# A nanobody against the strand face of GrlR

A tyrosine stood out on the target's strands, with acidic and amide side chains to one side and a run of threonines to the other. This was the site on GrlR, a bacterial negative regulator of type III secretion, against which a 118-residue nanobody was modelled. All structures and outcomes here were computed predictions, and none was checked by experiment.

Target sequence: MIDGLWTVEVISNINLSGKGVLVFSNGRLLGGDEAYYYTGTYELEGEQIQGNVNIIRFDPESISVFGDIDKFSLIFYGDIENDSFVATTTVINNPSYQFKIIANKREDLP

Starting nanobody: QVQLVESGGGLVQPGGSLRLSCVDSRSISRYRILNWYRQAPGKERELVAALTPNGKTFYADSVKGRFTISRDNAKNTVYLQMRDLKPEDTAVYYCNLLSDSDDGDPPWGQGTQVTVSS

This is the structural model for those sequences.
């Protein structure tokens, strides 16, 4: 059951990291951290999750784990095991950045 | 040792078609995202298309409806079928294959040149 509240940790190839929360519900994902909000979609096939996420800064004065980027998008793919997954990503606008996403489910939807 | 070999580029007139290939010496089923990028002279490398193991695709807006990414696991090959080619598609095209066990930069091949001119 993927639907629920999840915590995410973003780890980059240059040792920047950040933590956030997101909700998966009915093929849509929504979430955020202290400086960015996330919107996107996902699909499941068996224990595999894939989709895309737009990541948009809402706090122009915060120091962000994503640096000075105001908006970017990811394509992601991961294997779900024990209410968690590690996702491989492609960053659409900036191929020098590589992110892994570590996601853990915390609660079912109410 | 992973070696990526891109091929299928060439000189083509506007409106023409090409199919690019990317061959891995090992099984491509080990990769989690298969990408095609391109780099035109004086420009940054940009994502053209991406494919996940379960068949989800992404295309840059500039190529939607004209380009198709696909794969053939039996031949360990990733394809980019390009139709209705335009001069602005002129670039070196690179495949980029991402796994869940990366230790640094993604492996880039040598690329294949696509030139669209009359």
């Amino acid at each position: 059951m993927i639907d629920g509240l999840w915590t995410v940790e973003v780890i980059s190839n240059i040792n920047l990291s950040g933590k956030g929360v997101l909700v998966f519900s009915n093929g849509r994902l929504l979430g955020g951290d202290e400086a960015y909000y996330y919107t996107g979609t996902y699909e499941l096939e068996g224990e595999q999750i894939q989709g895309n996420v737009n990541i948009i800064r809402f706090d122009p004065e915060s120091i962000s784990v994503f640096g000075d980027i105001d908006k970017f998008s990811l394509i992601f793919y991961g294997d779900i095991e024990n209410d968690s997954f590690v996702a491989t990503t492609t960053v659409i606008n900036n191929p020098s950045y590589q992110f892994k996403i570590i996601a853990n489910k915390r609660e079912d939807l109410p | 040792q992973v070696q990526l070999v891109e091929s299928g580029g060439g000189l083509v007139q506007p409106g023409g078609s090409l199919r690019l290939s990317c061959v891995d010496s090992r099984s491509i089923s080990r990769y989690r995202i298969l990408n095609w990028y391109r780099q035109a002279p004086g420009k940054e490398r940009e994502l053209v298309a991406a494919l996940t193991p379960n068949g989800k695709t992404f295309y840059a807006d500039s190529v939607k409806g004209r380009f198709t990414i696909s794969r053939d696991n039996a031949k360990n090959t990733v394809y980019l079928q390009m139709r209705d080619l335009k001069p602005e598609d002129t670039a070196v095209y690179y495949c980029n294959l991402l796994s869940d066990s990366d230790d640094g930069d993604p492996p880039w091949g040598q690329g294949t040149q696509v030139t669209v001119s009359s």

Residues were numbered sequentially along each chain, without an antibody scheme. Every mutation was made in the binder, on the best design so far (the incumbent), and judged against it.

## CDR1, CDR2 and the base of CDR3

The first mutation, A50V, enlarged a CDR2 alanine that only grazed target I75. The result was a large predicted loss. The mutant could not be placed reliably on the target, perhaps because a branched side chain needed more room than this position offered.

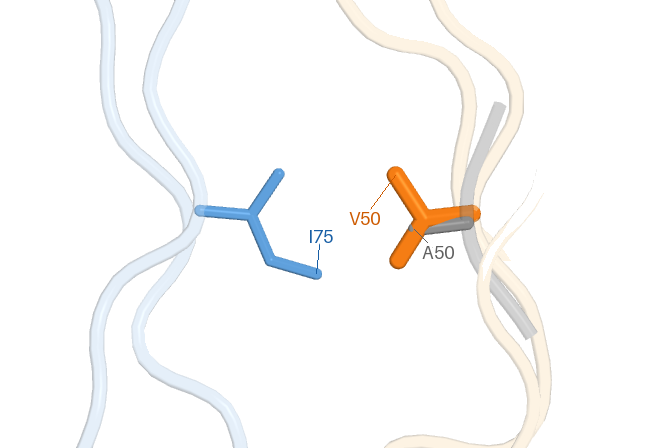
A50V beside target I75, with the old side chain in gray, the new one in orange and the target in blue. These views use one predicted model apiece and draw its polar contacts as dashes; some don't hold up in repeat predictions, and the text doesn't count them.

I33T altered a CDR1 isoleucine that lay against target I75, Y77, T88, T89 and T90. This mutant was less likely to bind, by the model. Threonine only brushed target Y77 and T90, and binder R32 lost its packing on target Y77 and T88. The smaller, polar side chain probably could not cover the same surface.

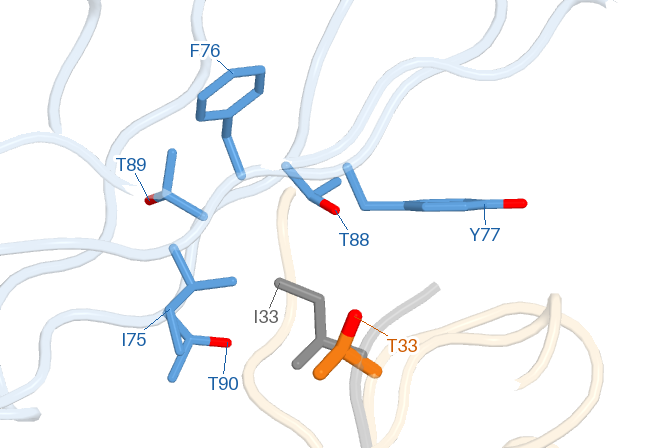
I33T with target I75, Y77 and T88 to T90.

In CDR3, S99K replaced a serine in faint contact with target T88. It was computed to be strongly unfavorable. The lysine just reached target Q98, while binder I33 came away from target T88, suggesting that the long side chain disturbed nearby packing and offered little in return.

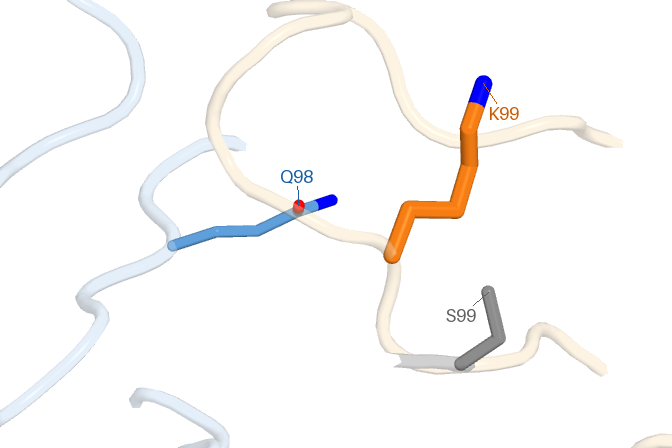
S99K near target Q98, with the old binder laid onto the new pose.

Binder D105 lightly touched target Q98 before the mutation D105P. The prediction was essentially unchanged, and the starting design remained the incumbent. Proline packed against target Q98, binder F58 met target G51, and binder D100 no longer sat near the like charge of target D79. These contacts did not explain why no benefit followed.

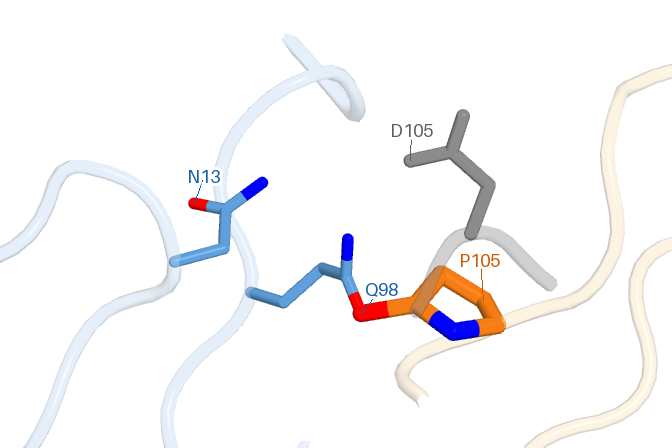
D105P with target N13 and Q98.

A50K put a long, charged side chain where alanine had skimmed target I75. By the model, the mutant was far less likely to bind. As with valine, no dependable complex emerged. Two chemically different replacements faring alike pointed to a limit on size.

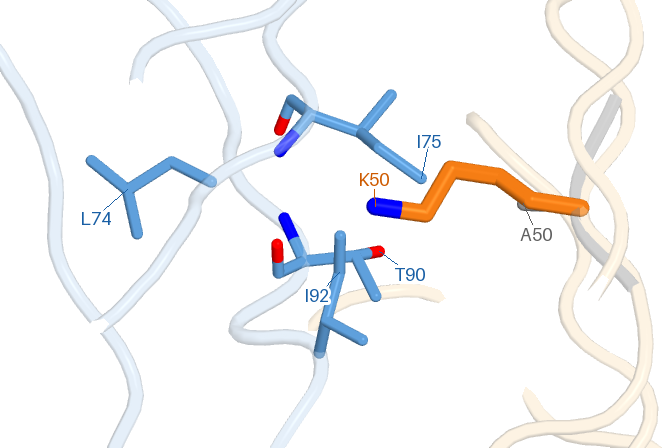
A50K laid onto the earlier design's pose, with target L74, I75, T90 and I92.

R32Y exchanged a CDR1 arginine that rested on target Y77 and T88 and formed a salt bridge with target D79. A large predicted loss followed. The tyrosine found no stable contact, and binder I33 lost its packing on target T88. A broad, rigid ring may have been unable to settle where the flexible arginine had.

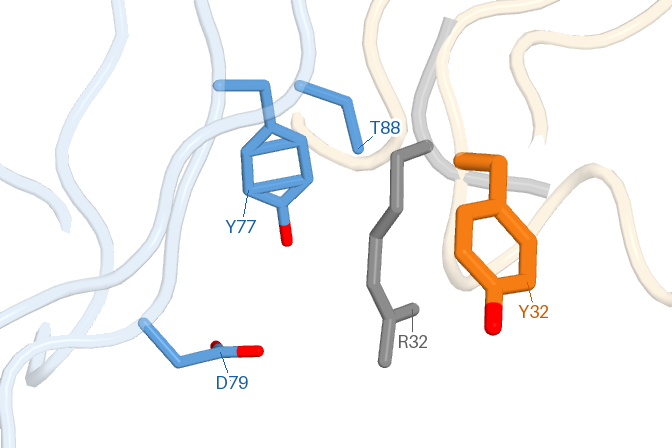
R32Y with target Y77, D79 and T88.

## The CDR3 loop and the polar edge by CDR2

D102I replaced a CDR3 aspartate that had no consistent contact with the target. It gave a predicted gain and became the incumbent. Isoleucine packed against target N13, Q98 and K100, binder D105 gained a salt bridge to target K100, and binder D100 was no longer close to target D79. Both the added packing and the removal of a charge from a very acidic loop plausibly helped.

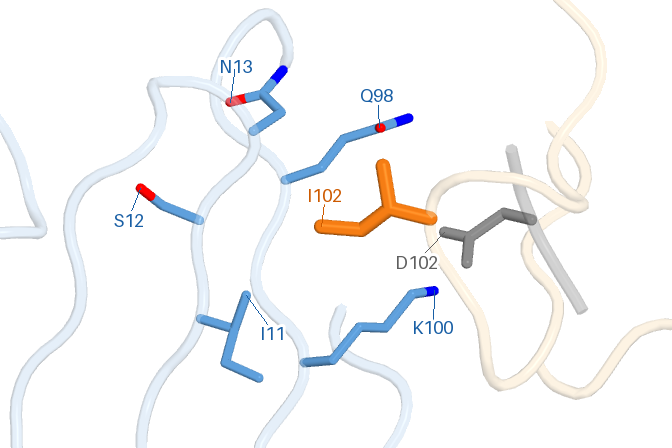
D102I with target N13, Q98 and K100.

On that background, N54D changed a CDR2 asparagine that lay against target E45 and hydrogen-bonded to target Q48 and Q50. The mutation was computed to be highly unfavorable. Aspartate kept the bond to Q50 but lost the one to Q48, and it brought a negative charge close to E45. Repulsion and the loss of the amide's hydrogen-bond donor were the likely causes.

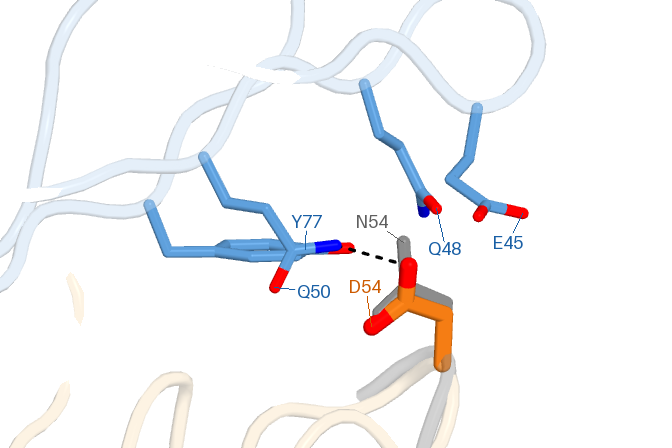
N54D with target E45, Q48, Q50 and Y77.

S101P stiffened CDR3 at a serine that scarcely reached target K100. The model made this mutant less likely to bind. Proline packed along target S12, N13, Q98, F99 and K100, but binder R32 lost its packing on target Y77 and T88, and binder I33 traded target T88 for I75. The local contacts seemed to come at the expense of CDR1.

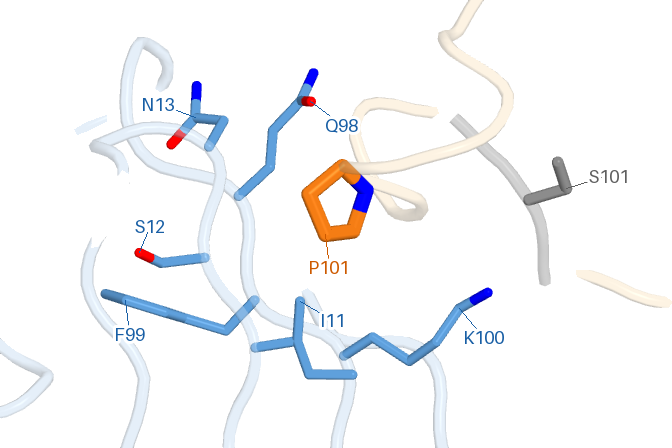
S101P with target S12, N13 and Q98 to K100, the old binder laid onto the new pose.

S101L took the same serine, at the fringe of target K100, to a larger nonpolar residue. This too was a predicted loss. Leucine only grazed target Q98, and a new hydrogen bond from binder N54 to target E45 did not compensate. The loop apparently had little use for bulk here.

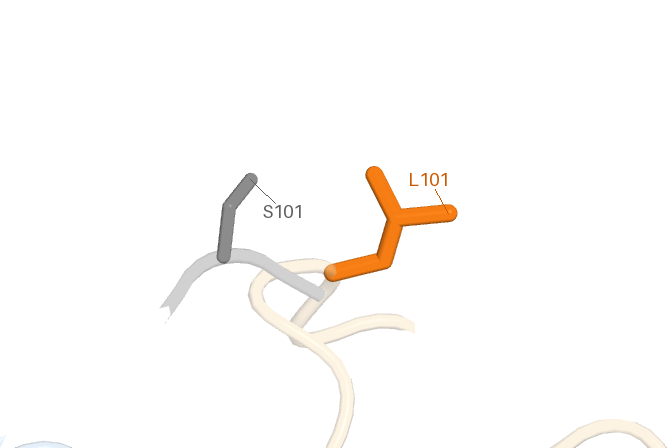
S101L with the old binder laid onto the new pose and no target residue near enough to draw.

## Around target Y77 and Q50

I33T was tried again, now with D102I present and binder I33 lying against target F76, Y77, T88, T89 and T90. The predicted loss was large, and the mutant had no reliable placement. Results on both backgrounds suggested that this isoleucine served as a hydrophobic anchor.

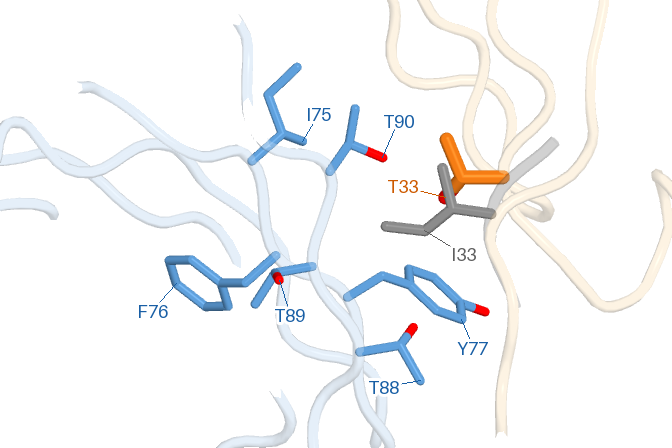
I33T with target F76, Y77 and T88 to T90.

K56Q neutralized a CDR2 lysine that packed against target E43 and Q50 and made a salt bridge with E43. The mutant was much less likely to bind, by the model. Glutamine retained only the Q50 contact, and the nanobody shifted. Binder Y37 lost its hydrogen bond to the backbone of target V91, while binder T52 and L98 left target Y77 and T90, respectively. The charge pair may have held the whole nanobody in register.

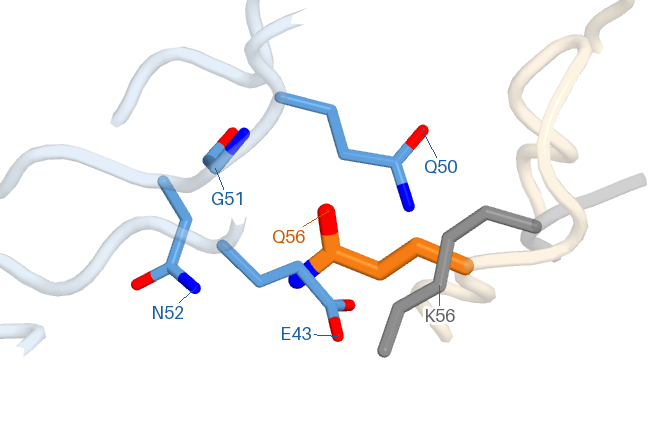
K56Q with target E43, Q50, G51 and N52.

P53S replaced a CDR2 proline that rested against target Y77. It was computed to be favorable and joined D102I in the incumbent. Serine hydrogen-bonded to Y77, as did the backbone of binder N54. In the framework, binder E44 packed against target N94, and binder R45 made a backbone-to-backbone hydrogen bond with it.

Some contacts were given up: binder I33 left target F76 and T90, and binder T52 lost its bond to target Q50. Removing the proline ring probably let the loop adjust around the tyrosine while supplying a polar partner for it.

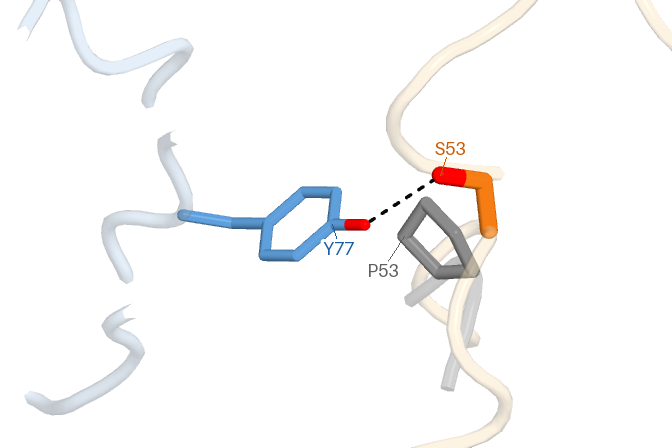
P53S beside target Y77.

## The threonine strand and target Q98 to K100

L98M changed a CDR3 leucine seated on target T88 and T90. The computed effect was neutral, so leucine stayed. Methionine packed against target Q98 instead, and binder E44 picked up target N93. One set of contacts seemed to substitute for another.

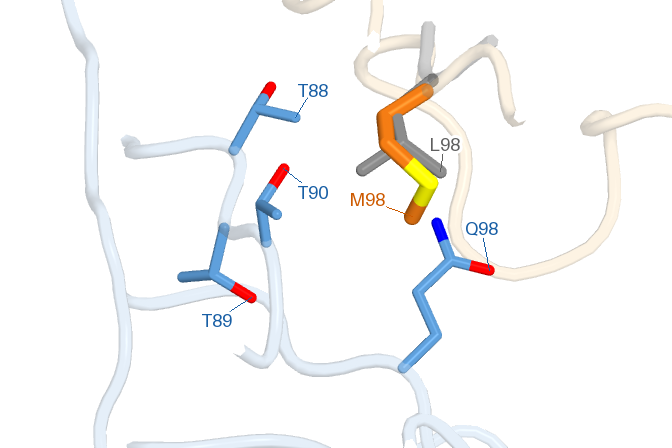
L98M with target T88, T89, T90 and Q98.

S101G removed the side chain of a serine that now made a backbone hydrogen bond to target K100. The mutant was about as likely to bind as the incumbent, by the model, and was not kept. Glycine made no lasting contact and binder S99 lost its backbone bond to target K100, but binder D105 gained a hydrogen bond to target Q98. Set beside proline and leucine, this suggested that small size mattered more than the serine hydroxyl.

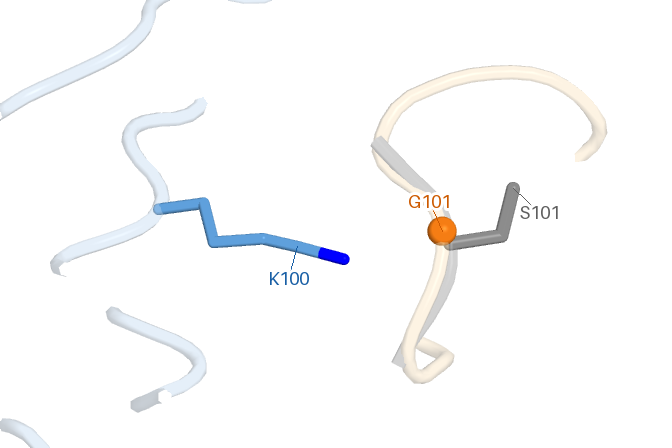
S101G beside target K100.

R32V revisited the arginine that lay on target Y77 and T88 and paired with target D79. There was no clear predicted change, and arginine was retained. Valine preserved the packing on Y77 and T88, although the salt bridge went, along with the backbone bond from binder N54 to target Y77. Since tyrosine had lost that packing, fit appeared to count for more than charge here.

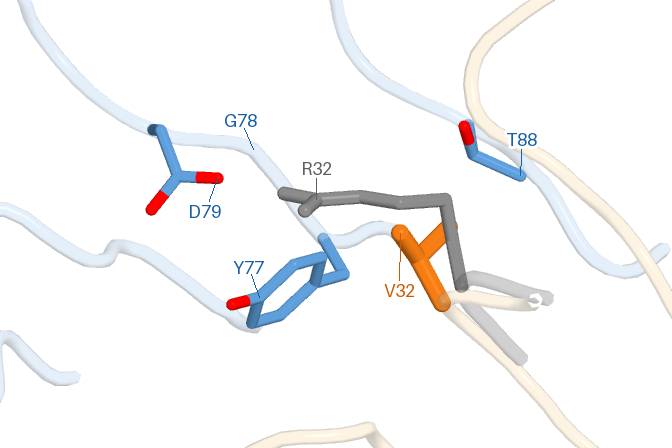
R32V with target Y77, G78, D79 and T88.

N35Y introduced an aromatic ring at a CDR1 asparagine that both touched and hydrogen-bonded to target T90. It was computed to be strongly unfavorable. No trustworthy complex was obtained, probably because the ring was too large for a close polar contact against the strand.

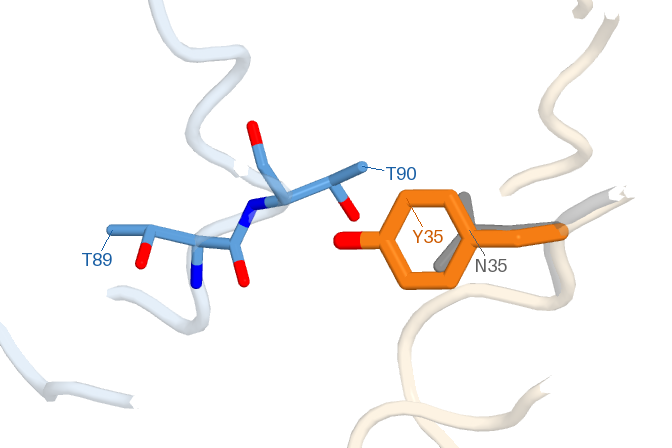
N35Y laid onto the earlier design's pose, with target T89 and T90.

I102Y replaced the introduced isoleucine, which in this incumbent only brushed target K100. The prediction stayed about level, and the incumbent stood. Tyrosine packed along target Q98, F99 and K100 and hydrogen-bonded to the backbone of the latter two, while binder S99 lost its backbone bond to target K100. The richer contacts did not account for the flat result, and either uncharged side chain seemed to serve.

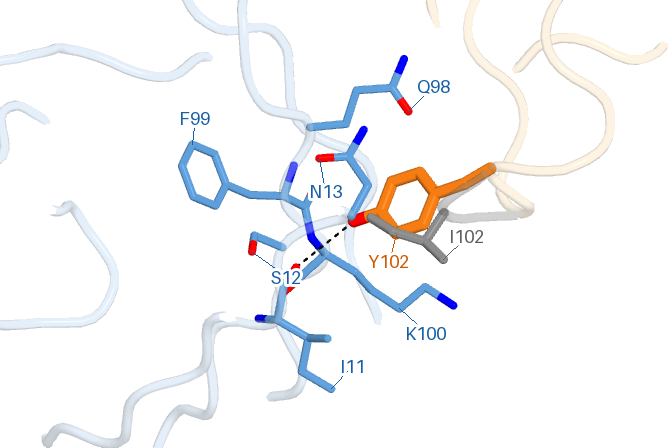
I102Y with target N13, Q98, F99 and K100.

## The whole interface

The best design was P53S+D102I, which was far more likely to bind than the starting nanobody, by the model.

Final nanobody: QVQLVESGGGLVQPGGSLRLSCVDSRSISRYRILNWYRQAPGKERELVAALTSNGKTFYADSVKGRFTISRDNAKNTVYLQMRDLKPEDTAVYYCNLLSDSIDGDPPWGQGTQVTVSS

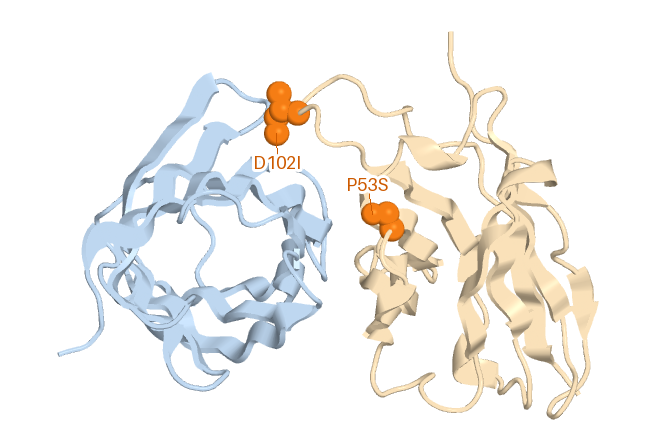
The final complex, with the target in pale blue, the binder in pale orange and the side chains changed by P53S+D102I as orange spheres.

The predictions favored a binder that covered target Y77 and the adjoining threonines closely. That meant hydrophobic isoleucine at binder position 33, arginine or valine packing at 32, and asparagine at 35 to bond with target T90. In CDR2 they favored a small alanine at 50, serine at 53 for target Y77, a neutral amide at 54 for target Q48 and Q50, and a positive charge at 56 for target E43. Binder framework residues Y37, E44, R45, L47 and W108 also met the target from T90 to P95, though none was mutated.

CDR3 was more permissive in places, accepting leucine or methionine at 98 and serine or glycine at 101, and preferring isoleucine or tyrosine to aspartate at 102. The predictions argued against added bulk at 35 or 50, tyrosine at 32, threonine at 33, lysine at 99, and proline or leucine at 101. Facing the target's acidic edge, they also disfavored a negative charge at 54 and loss of the positive one at 56.